# Nanobody design against a bacterial TfoX N-terminal domain-containing protein

The target is a bacterial TfoX N-terminal domain-containing protein: MAEPYLERLVTMVGGARPKTSRGVRLQCRHFFSGAALYANGTICASLTPVGFAVKLSQESRAALLRDGRGKPLRYFEGGPIKKEYVLLSAAVLAEPAAVRAFLRESIRYATSGRQTRPTRR

The starting nanobody, numbered sequentially rather than by an antibody scheme: QVQLQESGGGLVQAGGSLRLSCAASGTISRIESTGWYRQAPGKEREFVATITSGGSTYYADSVKGRFTISRDNAKNTVYLQMNSLKPEDTAVYYCAVLSVEGTSTYTLEEYWGQGTQVTVSS

Structure prediction before any mutation:
Amino acid sequence: MAEPYLERLVTMVGGARPKTSRGVRLQCRHFFSGAALYANGTICASLTPVGFAVKLSQESRAALLRDGRGKPLRYFEGGPIKKEYVLLSAAVLAEPAAVRAFLRESIRYATSGRQTRPTRR
Amino acid sequence: QVQLQESGGGLVQAGGSLRLSCAASGTISRIESTGWYRQAPGKEREFVATITSGGSTYYADSVKGRFTISRDNAKNTVYLQMNSLKPEDTAVYYCAVLSVEGTSTYTLEEYWGQGTQVTVSS
Repeated sequence: MAEPYLERLVTMVGGARPKTSRGVRLQCRHFFSGAALYANGTICASLTPVGFAVKLSQESRAALLRDGRGKPLRYFEGGPIKKEYVLLSAAVLAEPAAVRAFLRESIRYATSGRQTRPTRR
Repeated sequence: QVQLQESGGGLVQAGGSLRLSCAASGTISRIESTGWYRQAPGKEREFVATITSGGSTYYADSVKGRFTISRDNAKNTVYLQMNSLKPEDTAVYYCAVLSVEGTSTYTLEEYWGQGTQVTVSS
């Protein structure tokens, strides 16, 4: 039975309320076999069959990978590691305050003006 | 468009209770969540509580067990029951609605109230 990833993502974002500034526009839309969150047109998070992943700085990703709160993201077995993302662990996802904090950080990172634009091709 | 009217703030002694109300009016589109936020002087606005369209509730750790968020769908009103109030709960409390628009791309729009002052004296 297919999961409605778009609706689940909207509910997750709605519960976390992660907006970091008044000028940031948040959108959720379908993204491959799941859904993604976009901040000012730049993708910052995804919810797909492999889990919930956030785009973060290299420093933040390294810390999460070191302490086990995150894992490398592959969208499918044998696929490439998506270096700008980290999969958040189930323990993190069970903590609403942690989800809010990581989404806020991801939105700030995505809207800093130094990110690769989504959908450039 | 959604317009929000907050009420129920005021001055209360520590240990007391207040109930805040957030009434929504105007074009009532799809509301995914309604939340309460607070801002003390010189501090960043912080999350207090939210209730989603599905009825799930979330609380900041600092208020968990003392505050309860609830919704009356018939009145389009969300409440924040604040019990066991402490001086550190003193702040302007804001209601905010997250509206969802669109069908294939959901645009998440926030609408904010003007705030209501809560002052807890020791």

All structures and binding outcomes here are computed predictions, not measurements.

## 1. R30N, T34W, V97W, Y106F

Together, R30N, T34W, V97W and Y106F leave the nanobody a far weaker predicted binder than the starting design, which remains the reference. There, binder R30 forms a salt bridge with target E7, and binder Y106 hydrogen-bonds to the same glutamate. The mutant removes both the charge and the hydroxyl, and puts two tryptophans where smaller residues graze target R17. It cannot be placed reliably, so the cause stays open.

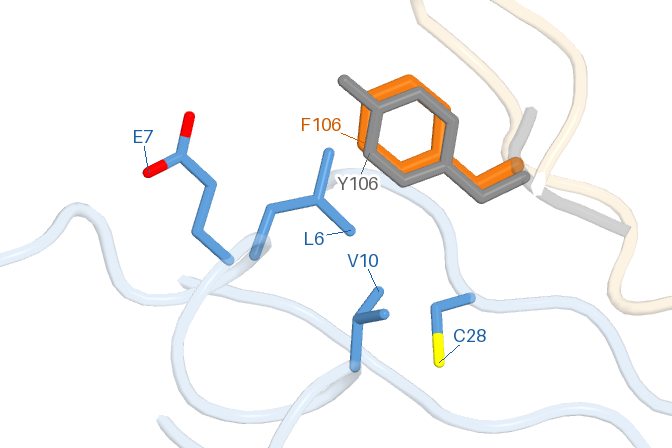
Y106F near target L6, E7, V10 and C28, with the old side chain gray, the new one orange and target residues blue. The close-ups each come from a single predicted structure, whose polar contacts are dashed; the text counts only contacts that most of the models share.

## 2. R30Y, V97I, T107K, L108F

Introduced into the reference, R30Y, V97I, T107K and L108F produce a large loss in predicted binding. Tyrosine cannot keep the salt bridge to target E7. Binder T107 lies against target R25 and hydrogen-bonds to Q27, so a lysine there might be repelled by the arginine. Without a dependable model of the complex, no single change can be blamed.

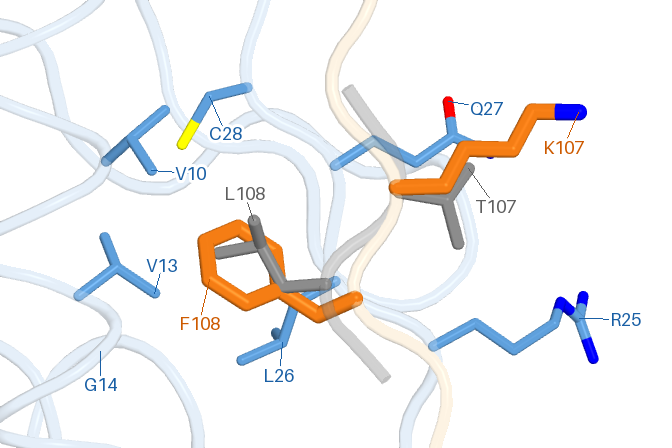
L108F and T107K near target V10, V13, R25, L26 and Q27.

## 3. S33D, Y106T

The S33D/Y106T mutant is predicted to engage the target far less strongly than the reference does, and its position is uncertain. Binder S33 originally hydrogen-bonds to target R17 and the G14 backbone, while Y106 rests against target L6, E7 and V10. Threonine probably covers less of that helix, and aspartate may fit poorly so close to the backbone.

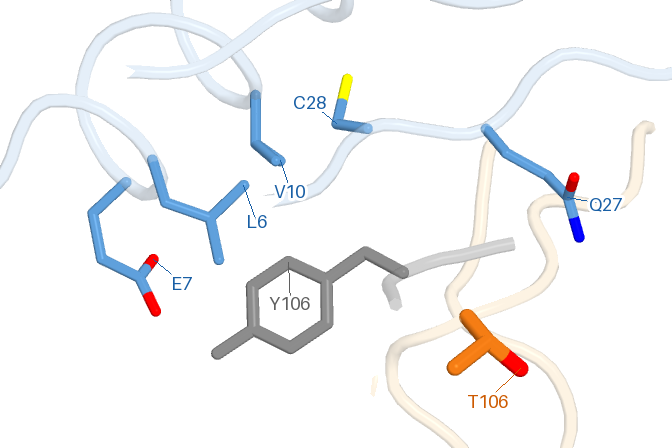
Y106T, overlaid on the reference pose, near target L6, E7, V10 and C28.

## 4. S33G, T50I, S104A, T107I

S33G, T50I, S104A and T107I make the nanobody a much weaker binder in the prediction, with no well-defined bound structure. Every change removes a hydroxyl, including those of binder S33 and T107, which hydrogen-bond to the target. Losing those bonds is a plausible cost, although the changes at T50, against target G15, and at the marginally involved S104 may contribute.

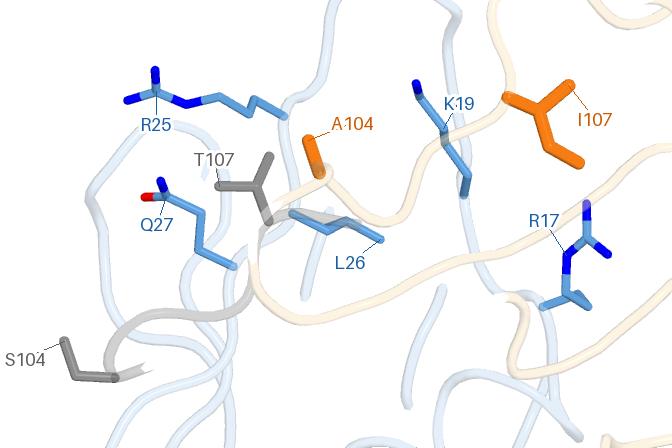
T107I and S104A, overlaid on the reference pose, with target R25, L26 and Q27.

## 5. E32L, G35M, S99N, L108F

Added to the reference, E32L, G35M, S99N and L108F produce a gain in predicted binding, and this mutant becomes the reference.

Binder L108 contacts target V13 and L26. F108 keeps both, along with the backbone hydrogen bond to L26, and also reaches V10, Q27 and C28. Binder L32 gives up glutamate's hydrogen bond to target T11 but lies against G14 as well as V10. M35 supplies a side chain that leans on target R17, while N99 makes no lasting contact.

Elsewhere, binder F47 switches from target R100 to R17, L98 picks up target P18, S33 loses its bond to target R17, and Y58 leaves target G15. Broader nonpolar contact probably explains the gain, but the credit belongs to the set.

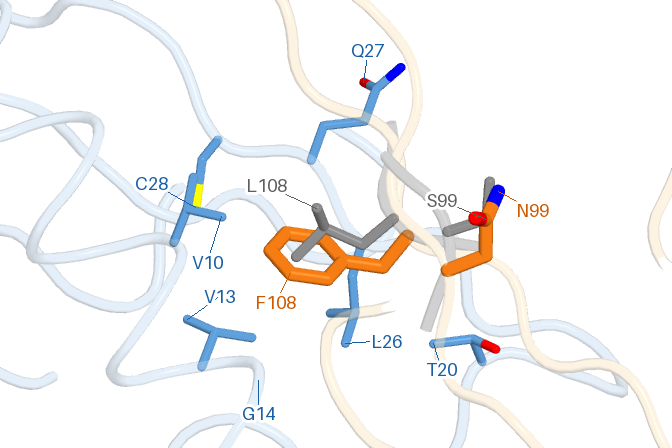
L108F and S99N with target V10, V13, L26, Q27 and C28.

## 6. Y106F

The Y106F mutant is predicted to engage the target about as strongly as the reference does, and is not carried forward. Phenylalanine loses the hydrogen bond to target E7 but keeps the contacts with L6 and V10 and the backbone pairing with C28. This suggests that the hydroxyl adds little, perhaps because water can satisfy the glutamate equally well.

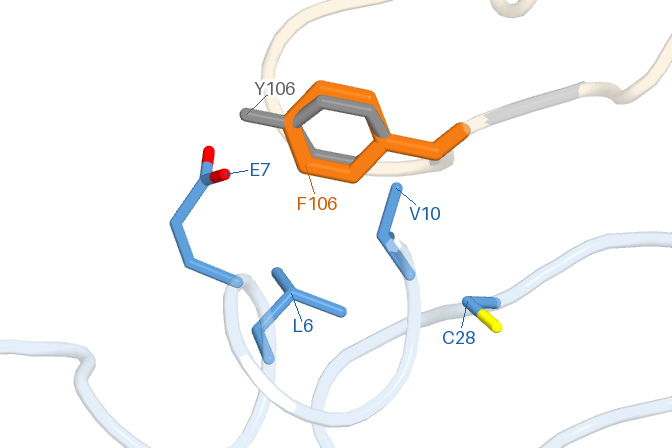
Y106F beside target L6, E7, V10 and C28.

## 7. R30K

R30K leaves the nanobody a weaker predicted binder. Both residues form a salt bridge with target E7, so the contacts don't explain the difference. Arginine's flat guanidinium group may pair better with the carboxylate than lysine's amine does.

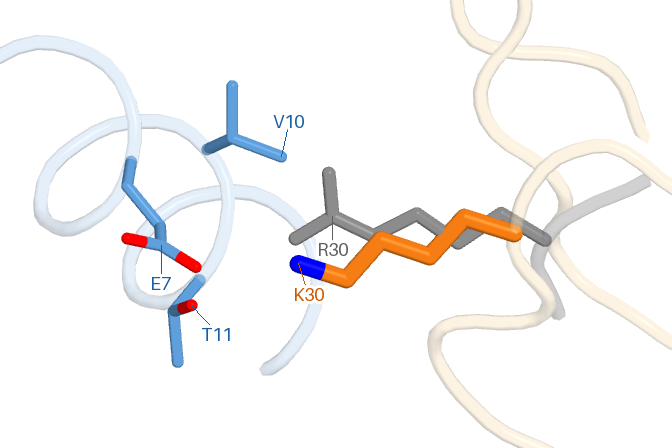
R30K beside target E7, V10 and T11.

## 8. R30L, S33Y, T50Y, Y106F

Placed in the reference, R30L, S33Y, T50Y and Y106F cause a steep drop in computed binding and yield no trustworthy complex. Y106F is neutral alone, so suspicion falls on the others. Leucine cannot form the salt bridge to target E7, and the new tyrosines may crowd target G14 and R17.

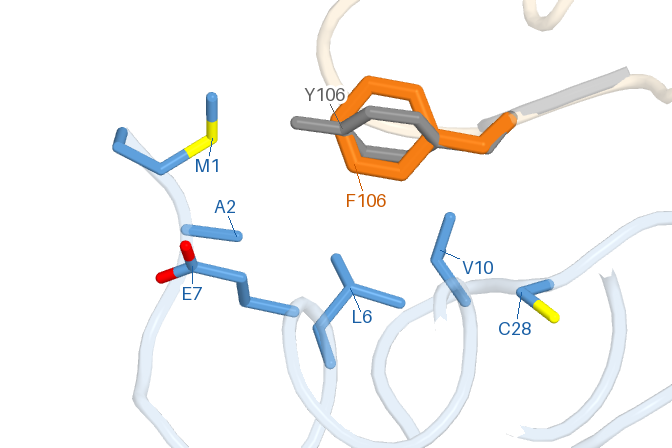
Y106F with target M1, A2, L6, E7, V10 and C28.

## 9. T105S, F108S

The T105S/F108S mutant is expected to bind far less strongly than the reference, and has no reliable placement. T105S trims a methyl group beside target Q27, whereas F108S removes a whole ring from the hydrophobic patch around target V10, V13 and L26. The ring is the likelier cause, though it isn't isolated here.

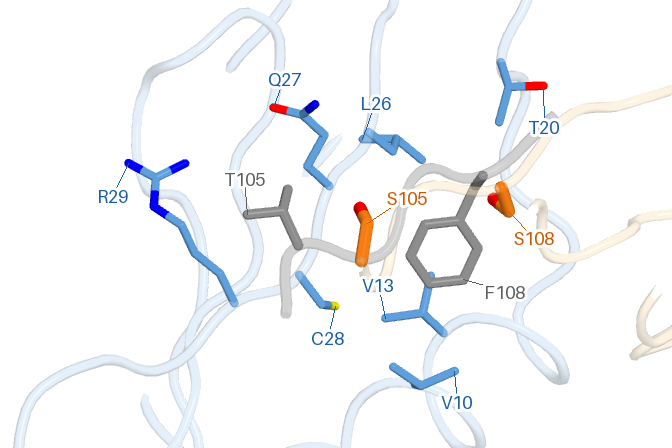
F108S and T105S, overlaid on the reference pose, near target V10, V13, L26, Q27 and R29.

## 10. T50M

T50M makes the nanobody a stronger predicted binder and joins the reference. Threonine contacts target R17, and methionine keeps that contact while also reaching G15. A longer, flexible, nonpolar side chain probably suits this spot because glycine leaves its backbone accessible and arginine offers an aliphatic stem to lie against.

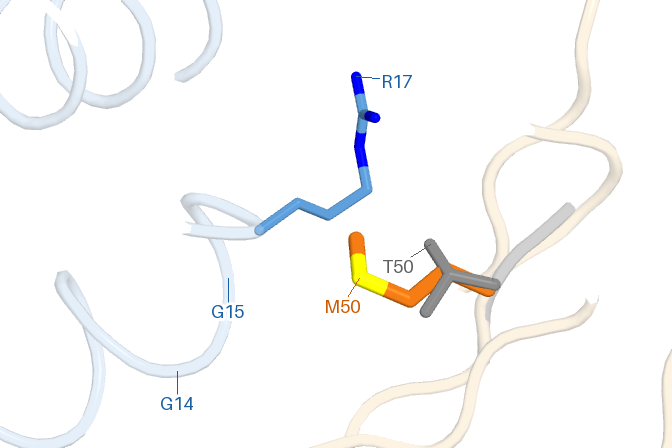
T50M beside target G14, G15 and R17.

## 11. T52L, Y106F

Introduced together, T52L and Y106F improve predicted binding, and both enter the reference. Binder T52 only brushes target G15, and L52 brushes G14 too. F106 retains tyrosine's contacts with target L6, V10 and C28. Since Y106F is neutral in mutant 6, T52L may be responsible, but the background differs and such light contacts explain little.

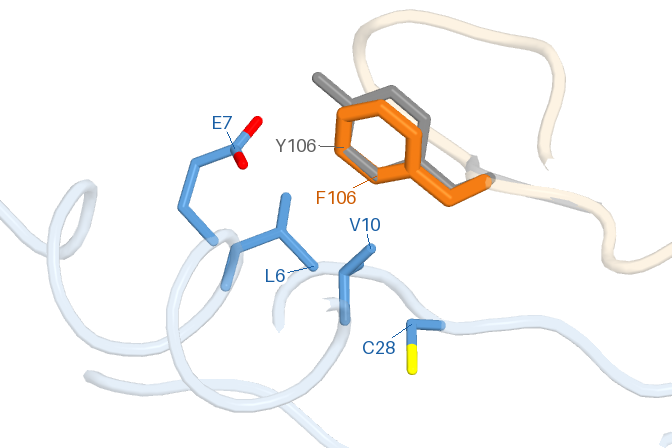
Y106F next to target L6, E7, V10 and C28.

## 12. M35G, M50T, T105E, F106Y

The M35G/M50T/T105E/F106Y mutant is modelled as engaging the target far less strongly than the reference does. Binder G35 loses hold of target R17, and T50 no longer reaches target G15.

Meanwhile, polar contacts appear: binder E105 forms a salt bridge with target R29 and a hydrogen bond with Q27, while binder Y106 and Y37 bond to target E7 and R17, respectively. These apparently cannot replace the methionines, perhaps because polar groups must shed water before they pair.

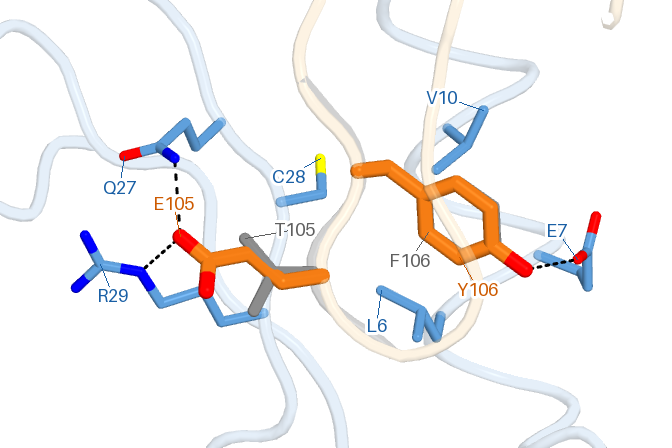
F106Y and T105E near target L6, E7, V10, Q27 and R29.

## 13. L32F, L98F, F106Y, T107V

L32F, L98F, F106Y and T107V leave the nanobody a far weaker predicted binder. Binder positions 32 and 106 keep their partners, but V107 lacks threonine's hydrogen bond to target Q27. F98 extends beyond target G14 to R17, P18 and T20. However, binder S33, F47 and Y58 lose interactions with target G14, R17 and R100, respectively, suggesting that added bulk disturbs the surrounding fit.

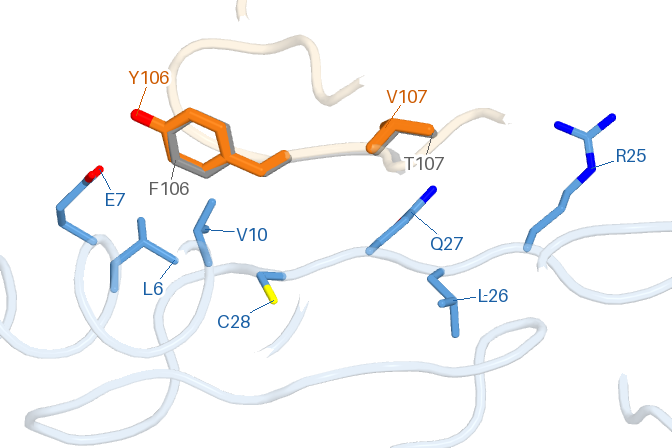
F106Y and T107V near target L6, V10, R25, Q27 and C28.

## 14. F108D

Introduced into the reference, F108D produces a large loss in predicted binding, with no credible bound arrangement. Aspartate removes the ring and brings a charge to the nonpolar side chains of target V10, V13 and L26. As a lone change, it is the clearest sign that this site favors a hydrophobic residue.

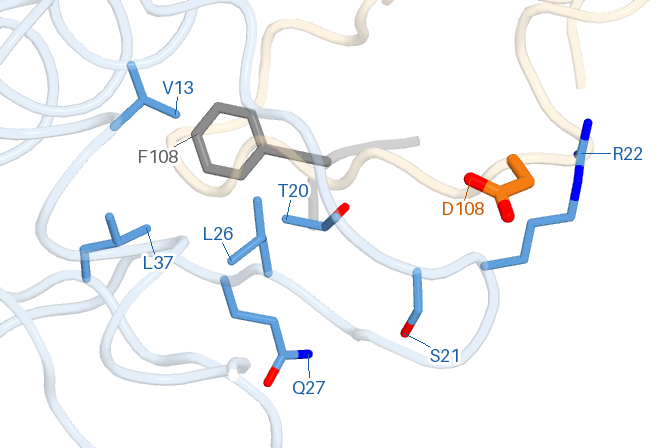
F108D, overlaid on the reference pose, with target V13, T20, L26, Q27 and L37.

## 15. L52F, L98Y

The L52F/L98Y mutant is predicted to hold the target less strongly than the reference does. Binder F52 makes fuller contact with target G15, and Y98 adds target R17, P18 and T20, hydrogen-bonding to the P18 backbone. Yet binder S33, F47 and Y58 lose the same interactions as in mutant 13. Both mutants have an aromatic residue at 98, making it the likely cause.

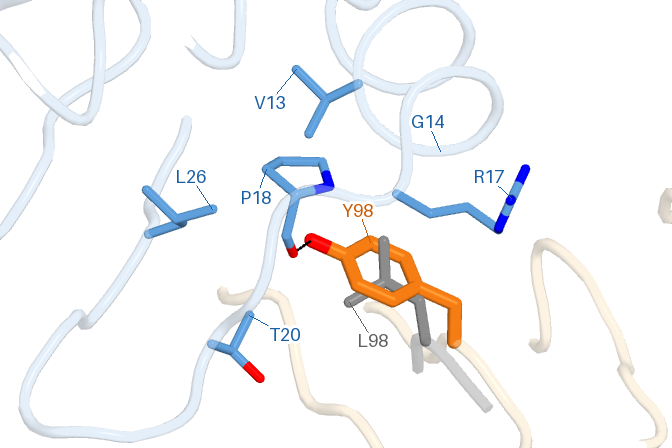
L98Y near target G14, R17, P18 and T20.

## 16. L32M, M50F, F106M, F108V

With L32M, M50F, F106M and F108V, the nanobody is a much weaker computed binder. It shifts on the target, and binder M35, F47 and F50 all lose target R17. Binder V108 keeps its backbone bond to target L26 and gains one to R17, but nestles only against V10. M32 trades target G14 for E7, while M106 keeps the old contacts. All four replacements are hydrophobic, so shape appears to matter too.

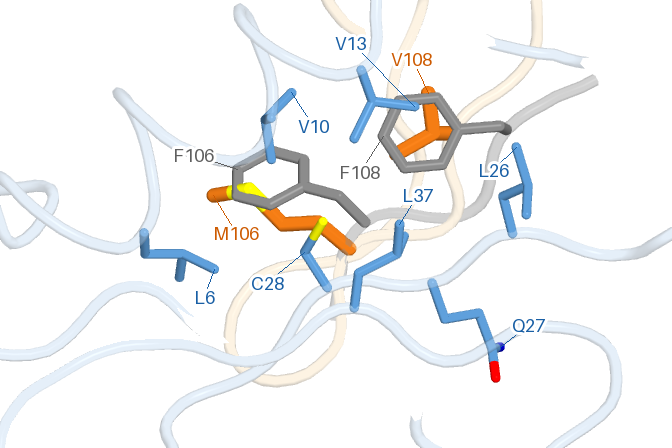
F108V and F106M near target L6, V10, V13, L26 and C28.

## 17. R30D, T107E

Added to the reference, R30D and T107E sharply reduce predicted binding, and the complex is poorly defined. Binder D30 probably turns attraction to target E7 into repulsion, while E107 replaces a threonine that hydrogen-bonds to target Q27. Either could contribute.

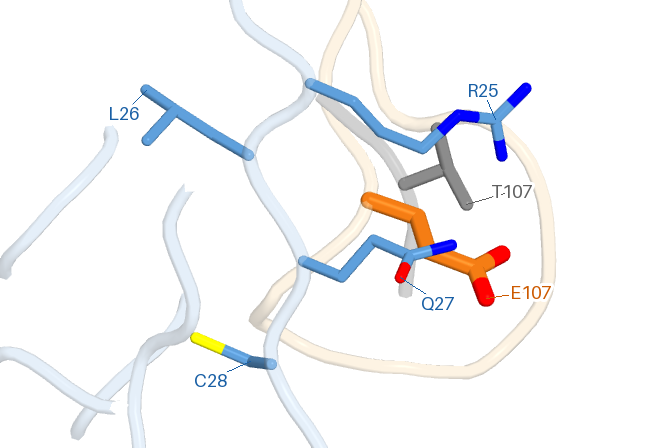
T107E, overlaid on the reference pose, near target R25, L26, Q27 and C28.

## What the target wants from a binder

The best design is mutant 11, predicted to bind far better than the start, with E32L, G35M, T50M, T52L, S99N, Y106F and L108F: QVQLQESGGGLVQAGGSLRLSCAASGTISRILSTMWYRQAPGKEREFVAMILSGGSTYYADSVKGRFTISRDNAKNTVYLQMNSLKPEDTAVYYCAVLNVEGTSTFTFEEYWGQGTQVTVSS

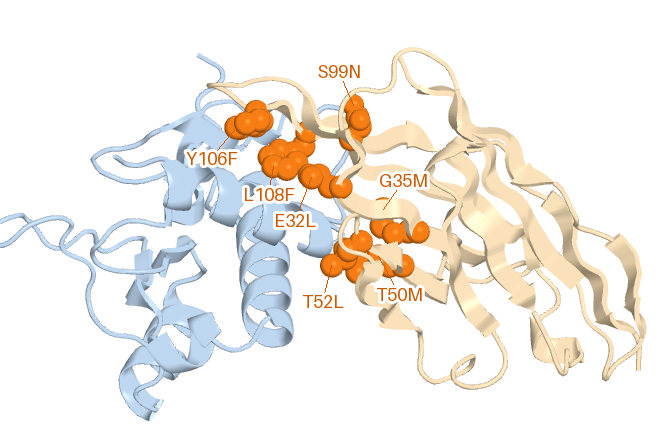
The final complex, with the target pale blue, the binder pale orange and side chains that differ from the start as orange spheres.

The predictions favor a CDR3 whose backbone pairs with the target strand at L26 and C28 while its rings cover the adjacent hydrophobic surface. That means phenylalanine at binder position 108 and phenylalanine or tyrosine at 106, with T107 between them bonding to target Q27.

They also favor arginine over lysine at binder position 30, opposite target E7. Around target G14, G15 and R17, nonpolar side chains do well: binder M50 has direct support, while L32, M35 and L52 are supported only in combinations. The small binder S33 keeps a hydrogen bond to the target G14 backbone.

The predictions argue against small or charged residues at binder position 108 and, less conclusively, against aromatics at 98 or 50 and losing the positive charge at 30. Extra contacts are a poor guide when they come at the expense of existing ones.